Mutating a minibinder against an Enterobacteriaceae tetratricopeptide repeat protein

The target was a tetratricopeptide repeat protein from Enterobacteriaceae.

Target sequence: MLLTKLAKKICQSKEYINGISLYKKKEWERALLFFEKSIIKRTKHAESYFKAGICNLKLHRYEAAFKYISKALELEPSHIQWKEQLEQCARHLDKLNNHMVSKSSTEEDLLREKLNTDFNNPKLHDRLAEILHKKGRWWQEVDTLKNAIKLDPSIPERYFKLGTALEKMGRFNEASIYYKKDLNLIKT

Starting binder sequence: SYEEQREEFRQIAEAYILKLKYERARLRKSLKKGVKDPALVARVRRLLREIDGAIDGYRRAARHYGNPGIPERVLRERRRLEEALREYERAAG

Folding the sequences together gives this model.
Amino acid sequence: MLLTKLAKKICQSKEYINGISLYKKKEWERALLFFEKSIIKRTKHAESYFKAGICNLKLHRYEAAFKYISKALELEPSHIQWKEQLEQCARHLDKLNNHMVSKSSTEEDLLREKLNTDFNNPKLHDRLAEILHKKGRWWQEVDTLKNAIKLDPSIPERYFKLGTALEKMGRFNEASIYYKKDLNLIKT
Amino acid sequence: SYEEQREEFRQIAEAYILKLKYERARLRKSLKKGVKDPALVARVRRLLREIDGAIDGYRRAARHYGNPGIPERVLRERRRLEEALREYERAAG
Repeated sequence: MLLTKLAKKICQSKEYINGISLYKKKEWERALLFFEKSIIKRTKHAESYFKAGICNLKLHRYEAAFKYISKALELEPSHIQWKEQLEQCARHLDKLNNHMVSKSSTEEDLLREKLNTDFNNPKLHDRLAEILHKKGRWWQEVDTLKNAIKLDPSIPERYFKLGTALEKMGRFNEASIYYKKDLNLIKT
Repeated sequence: SYEEQREEFRQIAEAYILKLKYERARLRKSLKKGVKDPALVARVRRLLREIDGAIDGYRRAARHYGNPGIPERVLRERRRLEEALREYERAAG
């Protein structure tokens, strides 16, 4: 009892606990709502992102699942089970893309595998972002470019490409922020 | 609603003007450091004039919100300018 209460007080929100209860009942849509509320209250709570991702995976919303699990791994990069789930999401997304006939799927797979062991190489992220751009997968391109920028924030072209991808998604205010950054960098 | 449409167009215009300012800076830098081919130099100078015109056009369109004819013409000019920039990049290698 006391250890359980201390764990709740230290780690978990009421929304997360409610989400877990529904998750155990396999009520994915309702659990997702609570995990999203948990994320709003604790924007760095990796477990809430992961569980929201799994709920979306169970609902066959593979792009949303990929987004949430990717954010969870951004917060806890060494989590093996979460990496396995991200790879499962990627395989489902690749299967959907095979119906659209992608010529670059082999190179993407190789880059993603190399990133599992050489994540700190910003050029791998650049190359992956270029492939994602050609496939029109704007959300994944944005995340990939953010990884490259985190590793080396001095390359203006990365901000330009990030702004362009956000613009394709209709996120013009965010695109403007990154275009200002690329403009400031190229002047120096 | 009218106010929402006006604000959305301003956001579109601001983002595109900033994008064009970056392209302008990049092309000016390329003249200074790299492009030697007189034909490519002429294309860069033409692109710089078109970029300045596009920036002015977007500023006027954002200022004169409510003119339904301006957005379509401005979008058509944007597509043309983006294609010309891509063609230059392919030609410049």

All structures and changes in binding described here were computed, and none was checked by experiment.

The first candidate, L18P with R78P, was predicted to bind far worse than the starting design. L18, on the binder's first helix, had rested against target S176, Y179 and K180, while R78, on its third helix, had formed a salt bridge with target E167. The variant could not be placed reliably on the target. Proline lacks the backbone hydrogen-bond donor that a helix needs, so the mutations probably disturbed both helices as well as removing those side chains.

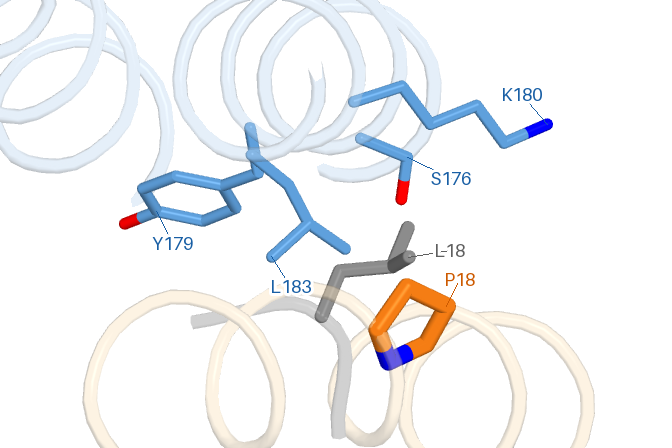
L18P near target S176, Y179, K180 and L183, with the old side chain in gray, the new one in orange and target residues in blue. These views use one predicted model apiece and draw its polar contacts as dashes; the discussion ignores those that don't recur across predictions.

A15V with E82R also gave far worse predicted binding than the start, and no dependable pose. Binder A15, in helix 1, had sat against target F172 and Y179, with a backbone hydrogen bond to S176, whereas binder E82, in helix 3, had no consistent contact. Crowding by the branched valine seemed the likelier cause, though the pair did not separate the effects.

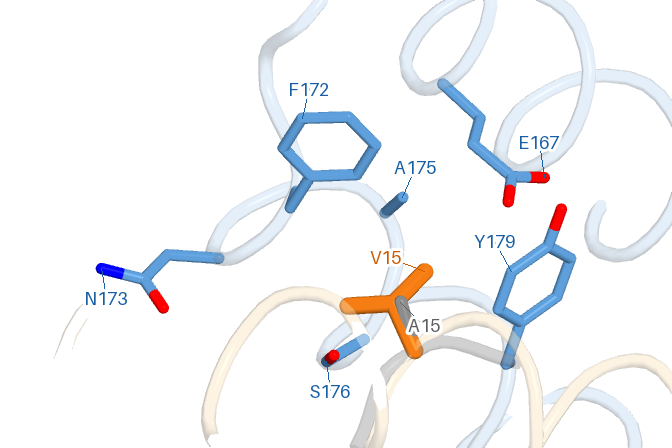
A15V among target residues including F172, S176 and Y179.

With E23R alone, the binder was predicted to bind better, and this became the best design so far. Both glutamate and arginine at this helix 1 position lay against target F160, but the binder moved and its Q11 gained a hydrogen bond to target N173. Arginine may have suited the aromatic ring, and the target's acidic E157, better than a carboxylate did.

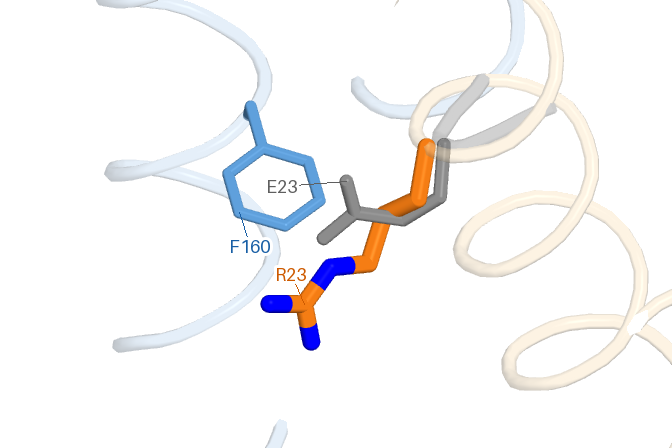
E23R beside target F160.

On that background, A15V with L18A was predicted to bind far worse. No convincing complex emerged. The pair added bulk where binder A15 met target F172 and Y179, and removed most of the leucine that covered target S176, Y179 and K180. Either change could have spoiled the fit.

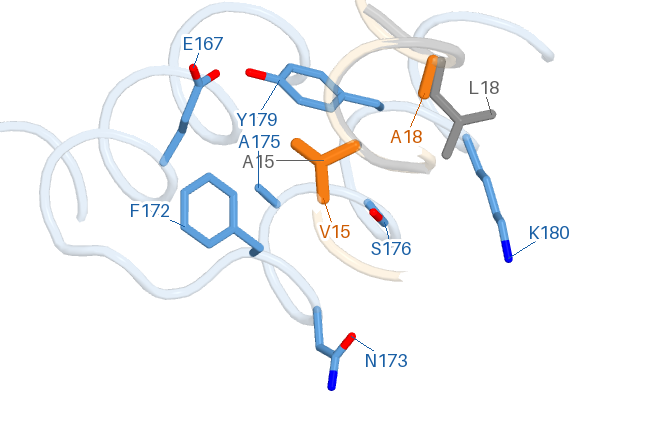
A15V and L18A with target residues including F172, S176, Y179 and K180.

The next candidate combined R10E with the reversion R23E and was predicted to bind about as well as the best design so far, which stayed in place. Binder position 10, in helix 1, had no lasting contact with either charge. E23 still touched target F160, but the pose shifted and binder Q11 lost its hydrogen bond to target N173. A benefit from R10E may have offset the loss of R23.

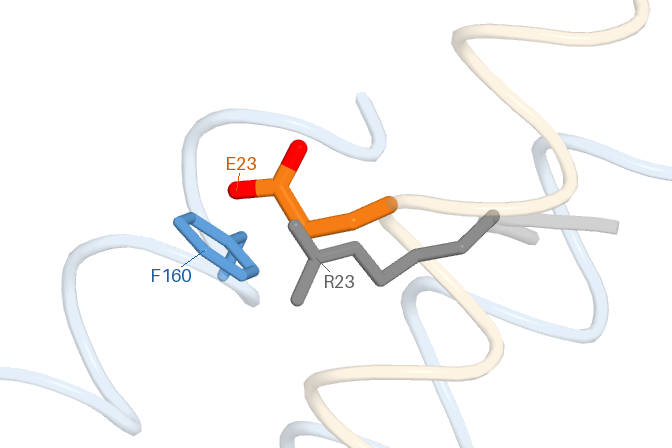
R23E next to target F160.

Together, E14M, A15V and Y22F made predicted binding far worse and left the pose uncertain. Methionine could not replace the salt bridge from binder E14 to target K180. Phenylalanine removed the hydroxyl of binder Y22, which had lain among target P156, F160, D182 and I186. With valine again at position 15, the loss could not be assigned to any one of these helix 1 mutations.

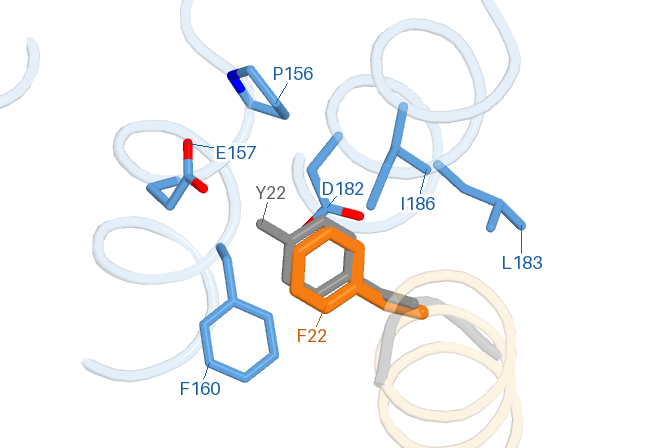
Y22F among target residues including P156, F160, D182 and I186.

R10E with A54V was predicted to bind better, and both mutations were carried forward alongside R23. Neither position 10 nor position 54, in binder helix 2, made steady contact before or after. The pose changed and binder Q11 lost its hydrogen bond to target N173, so the contacts did not explain the gain. Altered overall charge or packing within the binder might have contributed.

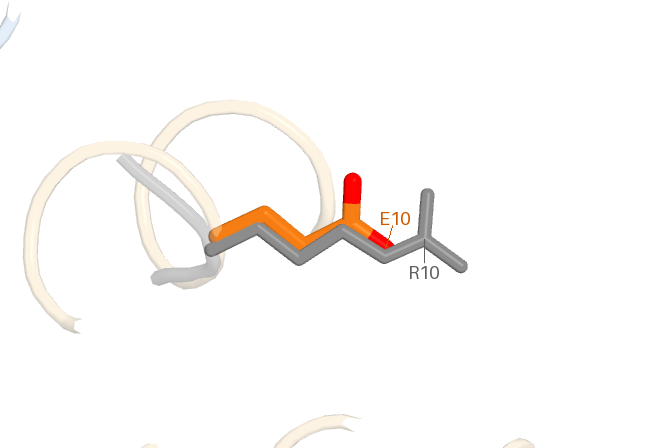
R10E, with no target residue close enough to be drawn.

The candidate carrying Q11R and K19R was predicted to bind far worse than the best design so far. In helix 1, Q11 had touched target N173, and K19 had run along target F160 and Y179 while pairing with E167. No reliable pose remained. Arginine kept the charge at position 19, but its broad head may have fitted poorly there, or the longer side chain at position 11 may have interfered.

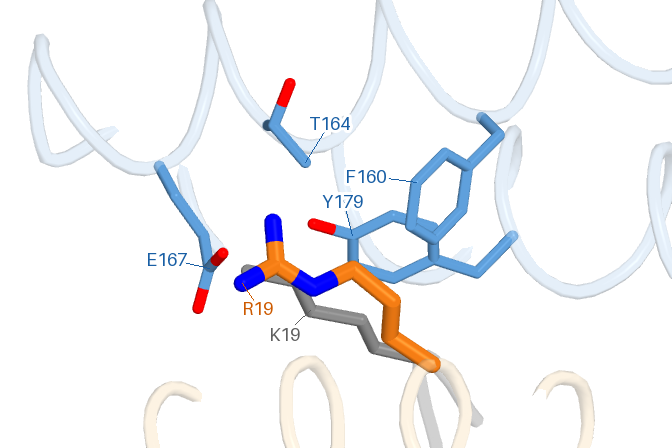
K19R with target F160, T164, E167 and Y179.

Q11T, R26K and K29I came together in helix 1, and the resulting design was predicted to bind better. T11 kept the contact with target N173 and added F172. K26 stayed against target I186 and formed a salt bridge with E157. Where binder K29 had only grazed target I186 and T188, isoleucine settled against I186. Binder Y22 also gained hydrogen bonds to target E157, including its backbone, and contact with L183. Better nonpolar packing at both ends of the interface was a plausible reason, although no mutation was isolated. All three were kept.

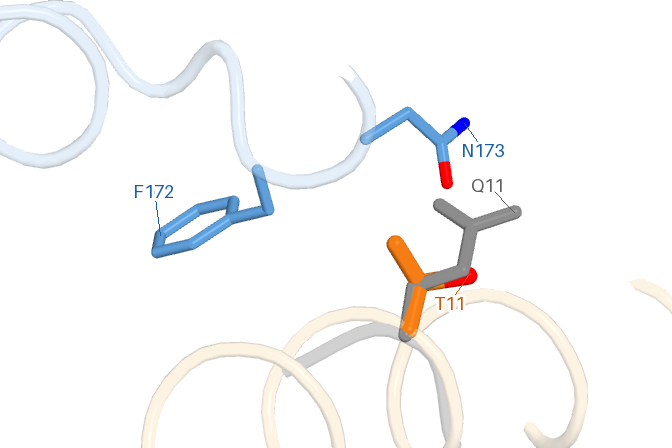
Q11T beside target F172 and N173.

Predicted binding was worse for A15I with P68K. Isoleucine touched target F172 and Y179, but the backbone hydrogen bond that alanine had made to target S176 disappeared. The binder shifted, its T11 losing target F172 and N173 and its I12 losing F172. Instead, binder E4 met target N18 and F34, and binder Q5 met target R30. Position 68, in binder helix 3, made no steady contact in either form, suggesting that isoleucine had levered the start of helix 1 out of place.

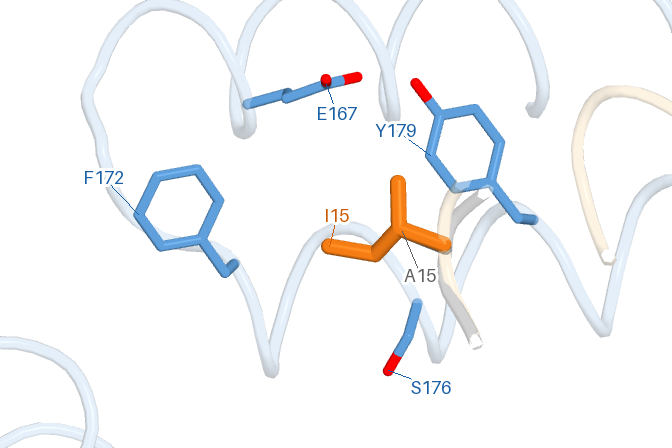
A15I with target E167, F172, S176 and Y179.

Y58F in helix 2 and P71R in helix 3 gave a candidate predicted to bind better, which became the best design so far. Neither site engaged the target consistently before or after. The pose moved, and binder Y22 lost its hydrogen bond to the backbone of target E157, leaving no obvious explanation at the interface. Replacing a helical proline or removing a hydroxyl may have steadied the binder's own fold.

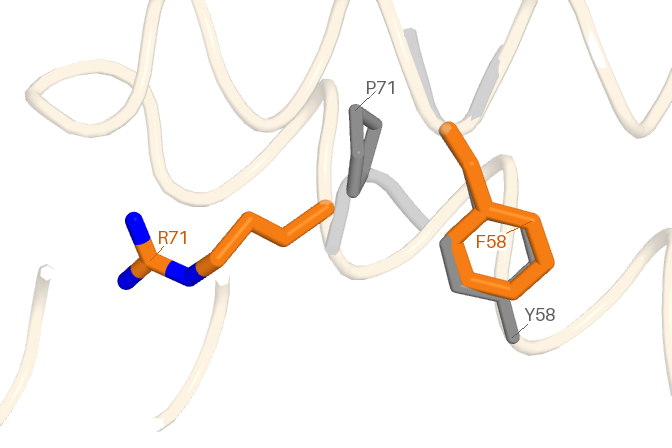
P71R and Y58F, with no target residue near enough to be drawn.

A15Q, made on its own, was predicted to bind far worse. Alanine had nestled against target F172 with its backbone bonded to S176, whereas the glutamine variant had no trustworthy pose. This isolated position 15 as sensitive, probably because a long polar side chain had no room there.

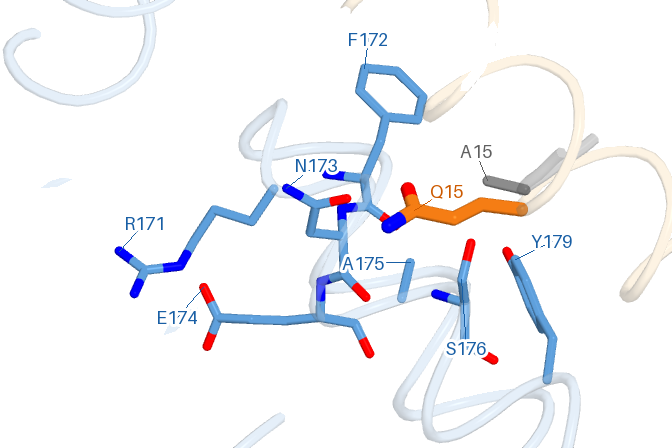
A15Q among target residues including F172, N173, S176 and Y179.

When A15V was paired with R71Y, the binder was predicted to bind far worse. Valine touched target E167, F172, S176 and Y179, but the backbone hydrogen bond to S176 was gone. In the shifted pose, binder K19 gained packing against target E167, while binder Y16 lost target E167 and F172, and binder R23 lost target F160. Position 71 still had no regular partner on the target. The valine seemed to make its extra contacts at its neighbours' expense.

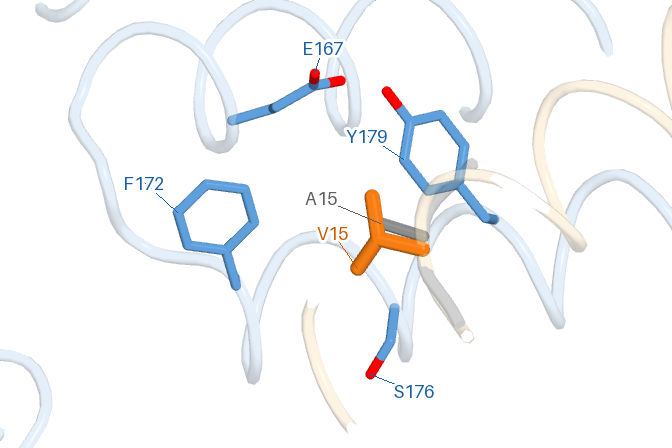
A15V with target E167, F172, S176 and Y179.

L18V with A25L, both in helix 1, led to far worse predicted binding. L18 had spanned target S176, Y179, K180 and L183, but valine reached only Y179 and K180. Leucine at position 25 kept alanine's contact with target I186 and added K187. As the binder moved, its A15 packed against target S176 and its Y22 left target P156. The shorter valine, which is also less suited to a helix, or the extra bulk at position 25 could have been responsible.

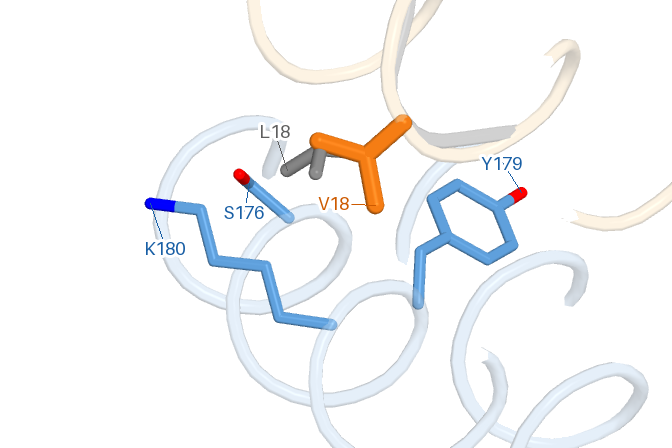
L18V beside target S176, Y179 and K180.

The combination of I12V and L18K was predicted to bind far worse, with no well-defined complex. Valine shortened a helix 1 side chain that had leaned on target F172. Lysine put a positive charge where leucine had packed against target Y179, K180 and L183, plausibly repelling K180 and weakening a largely nonpolar contact.

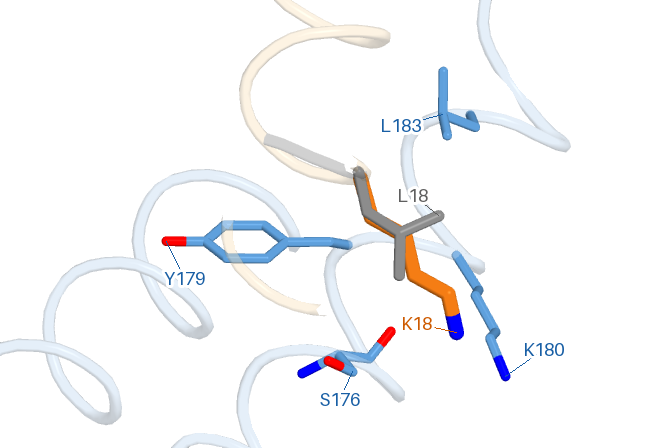
L18K near target S176, Y179, K180 and L183.

The best design overall carried R10E, Q11T, E23R, R26K, K29I, A54V, Y58F and P71R. It was predicted to bind far better than the start, with a confidently modelled interface.

Final binder sequence: SYEEQREEFETIAEAYILKLKYRRAKLRISLKKGVKDPALVARVRRLLREIDGVIDGFRRAARHYGNPGIRERVLRERRRLEEALREYERAAG

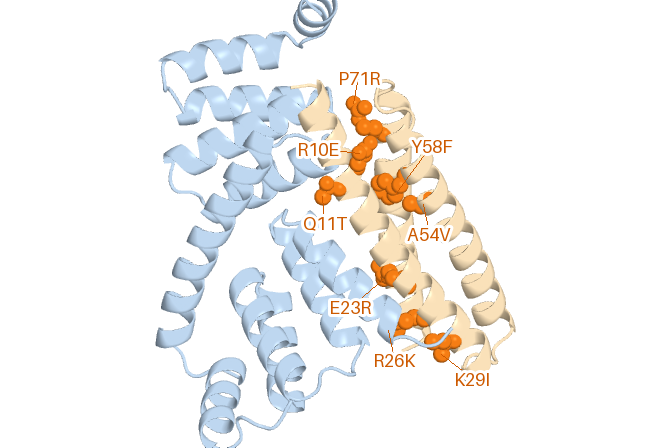
The whole final complex, with the target in pale blue, the binder in pale orange and side chains that differ from the start as orange spheres.

The predictions favored a binder that laid helix 1 along the target's F160, F172, Y179, L183 and I186. At one end, binder T11, I12, A15 and Y16 gathered around target F172, with alanine the preferred residue at position 15. In the middle, binder L18 supplied a nonpolar side chain long enough to span target S176 to L183, while binder E14 and K19 offered complementary charges to target K180 and E167, respectively. Binder K21 touched target L183, and binder R23 lay on target F160. The aromatic binder Y22 reached from target P156 and F160 to I186, which binder A25, K26 and the hydrophobic I29 also covered. The salt bridge from K26 to target E157 did not persist in the final model.

The predictions disfavored every larger residue tried at binder position 15 and every candidate that replaced L18, although only A15Q was tested alone. Combinations that introduced helical prolines or altered E14, K19 or Y22 also fared poorly. The predicted gains came from leaving that central set intact while changing the edges of the interface and positions away from it.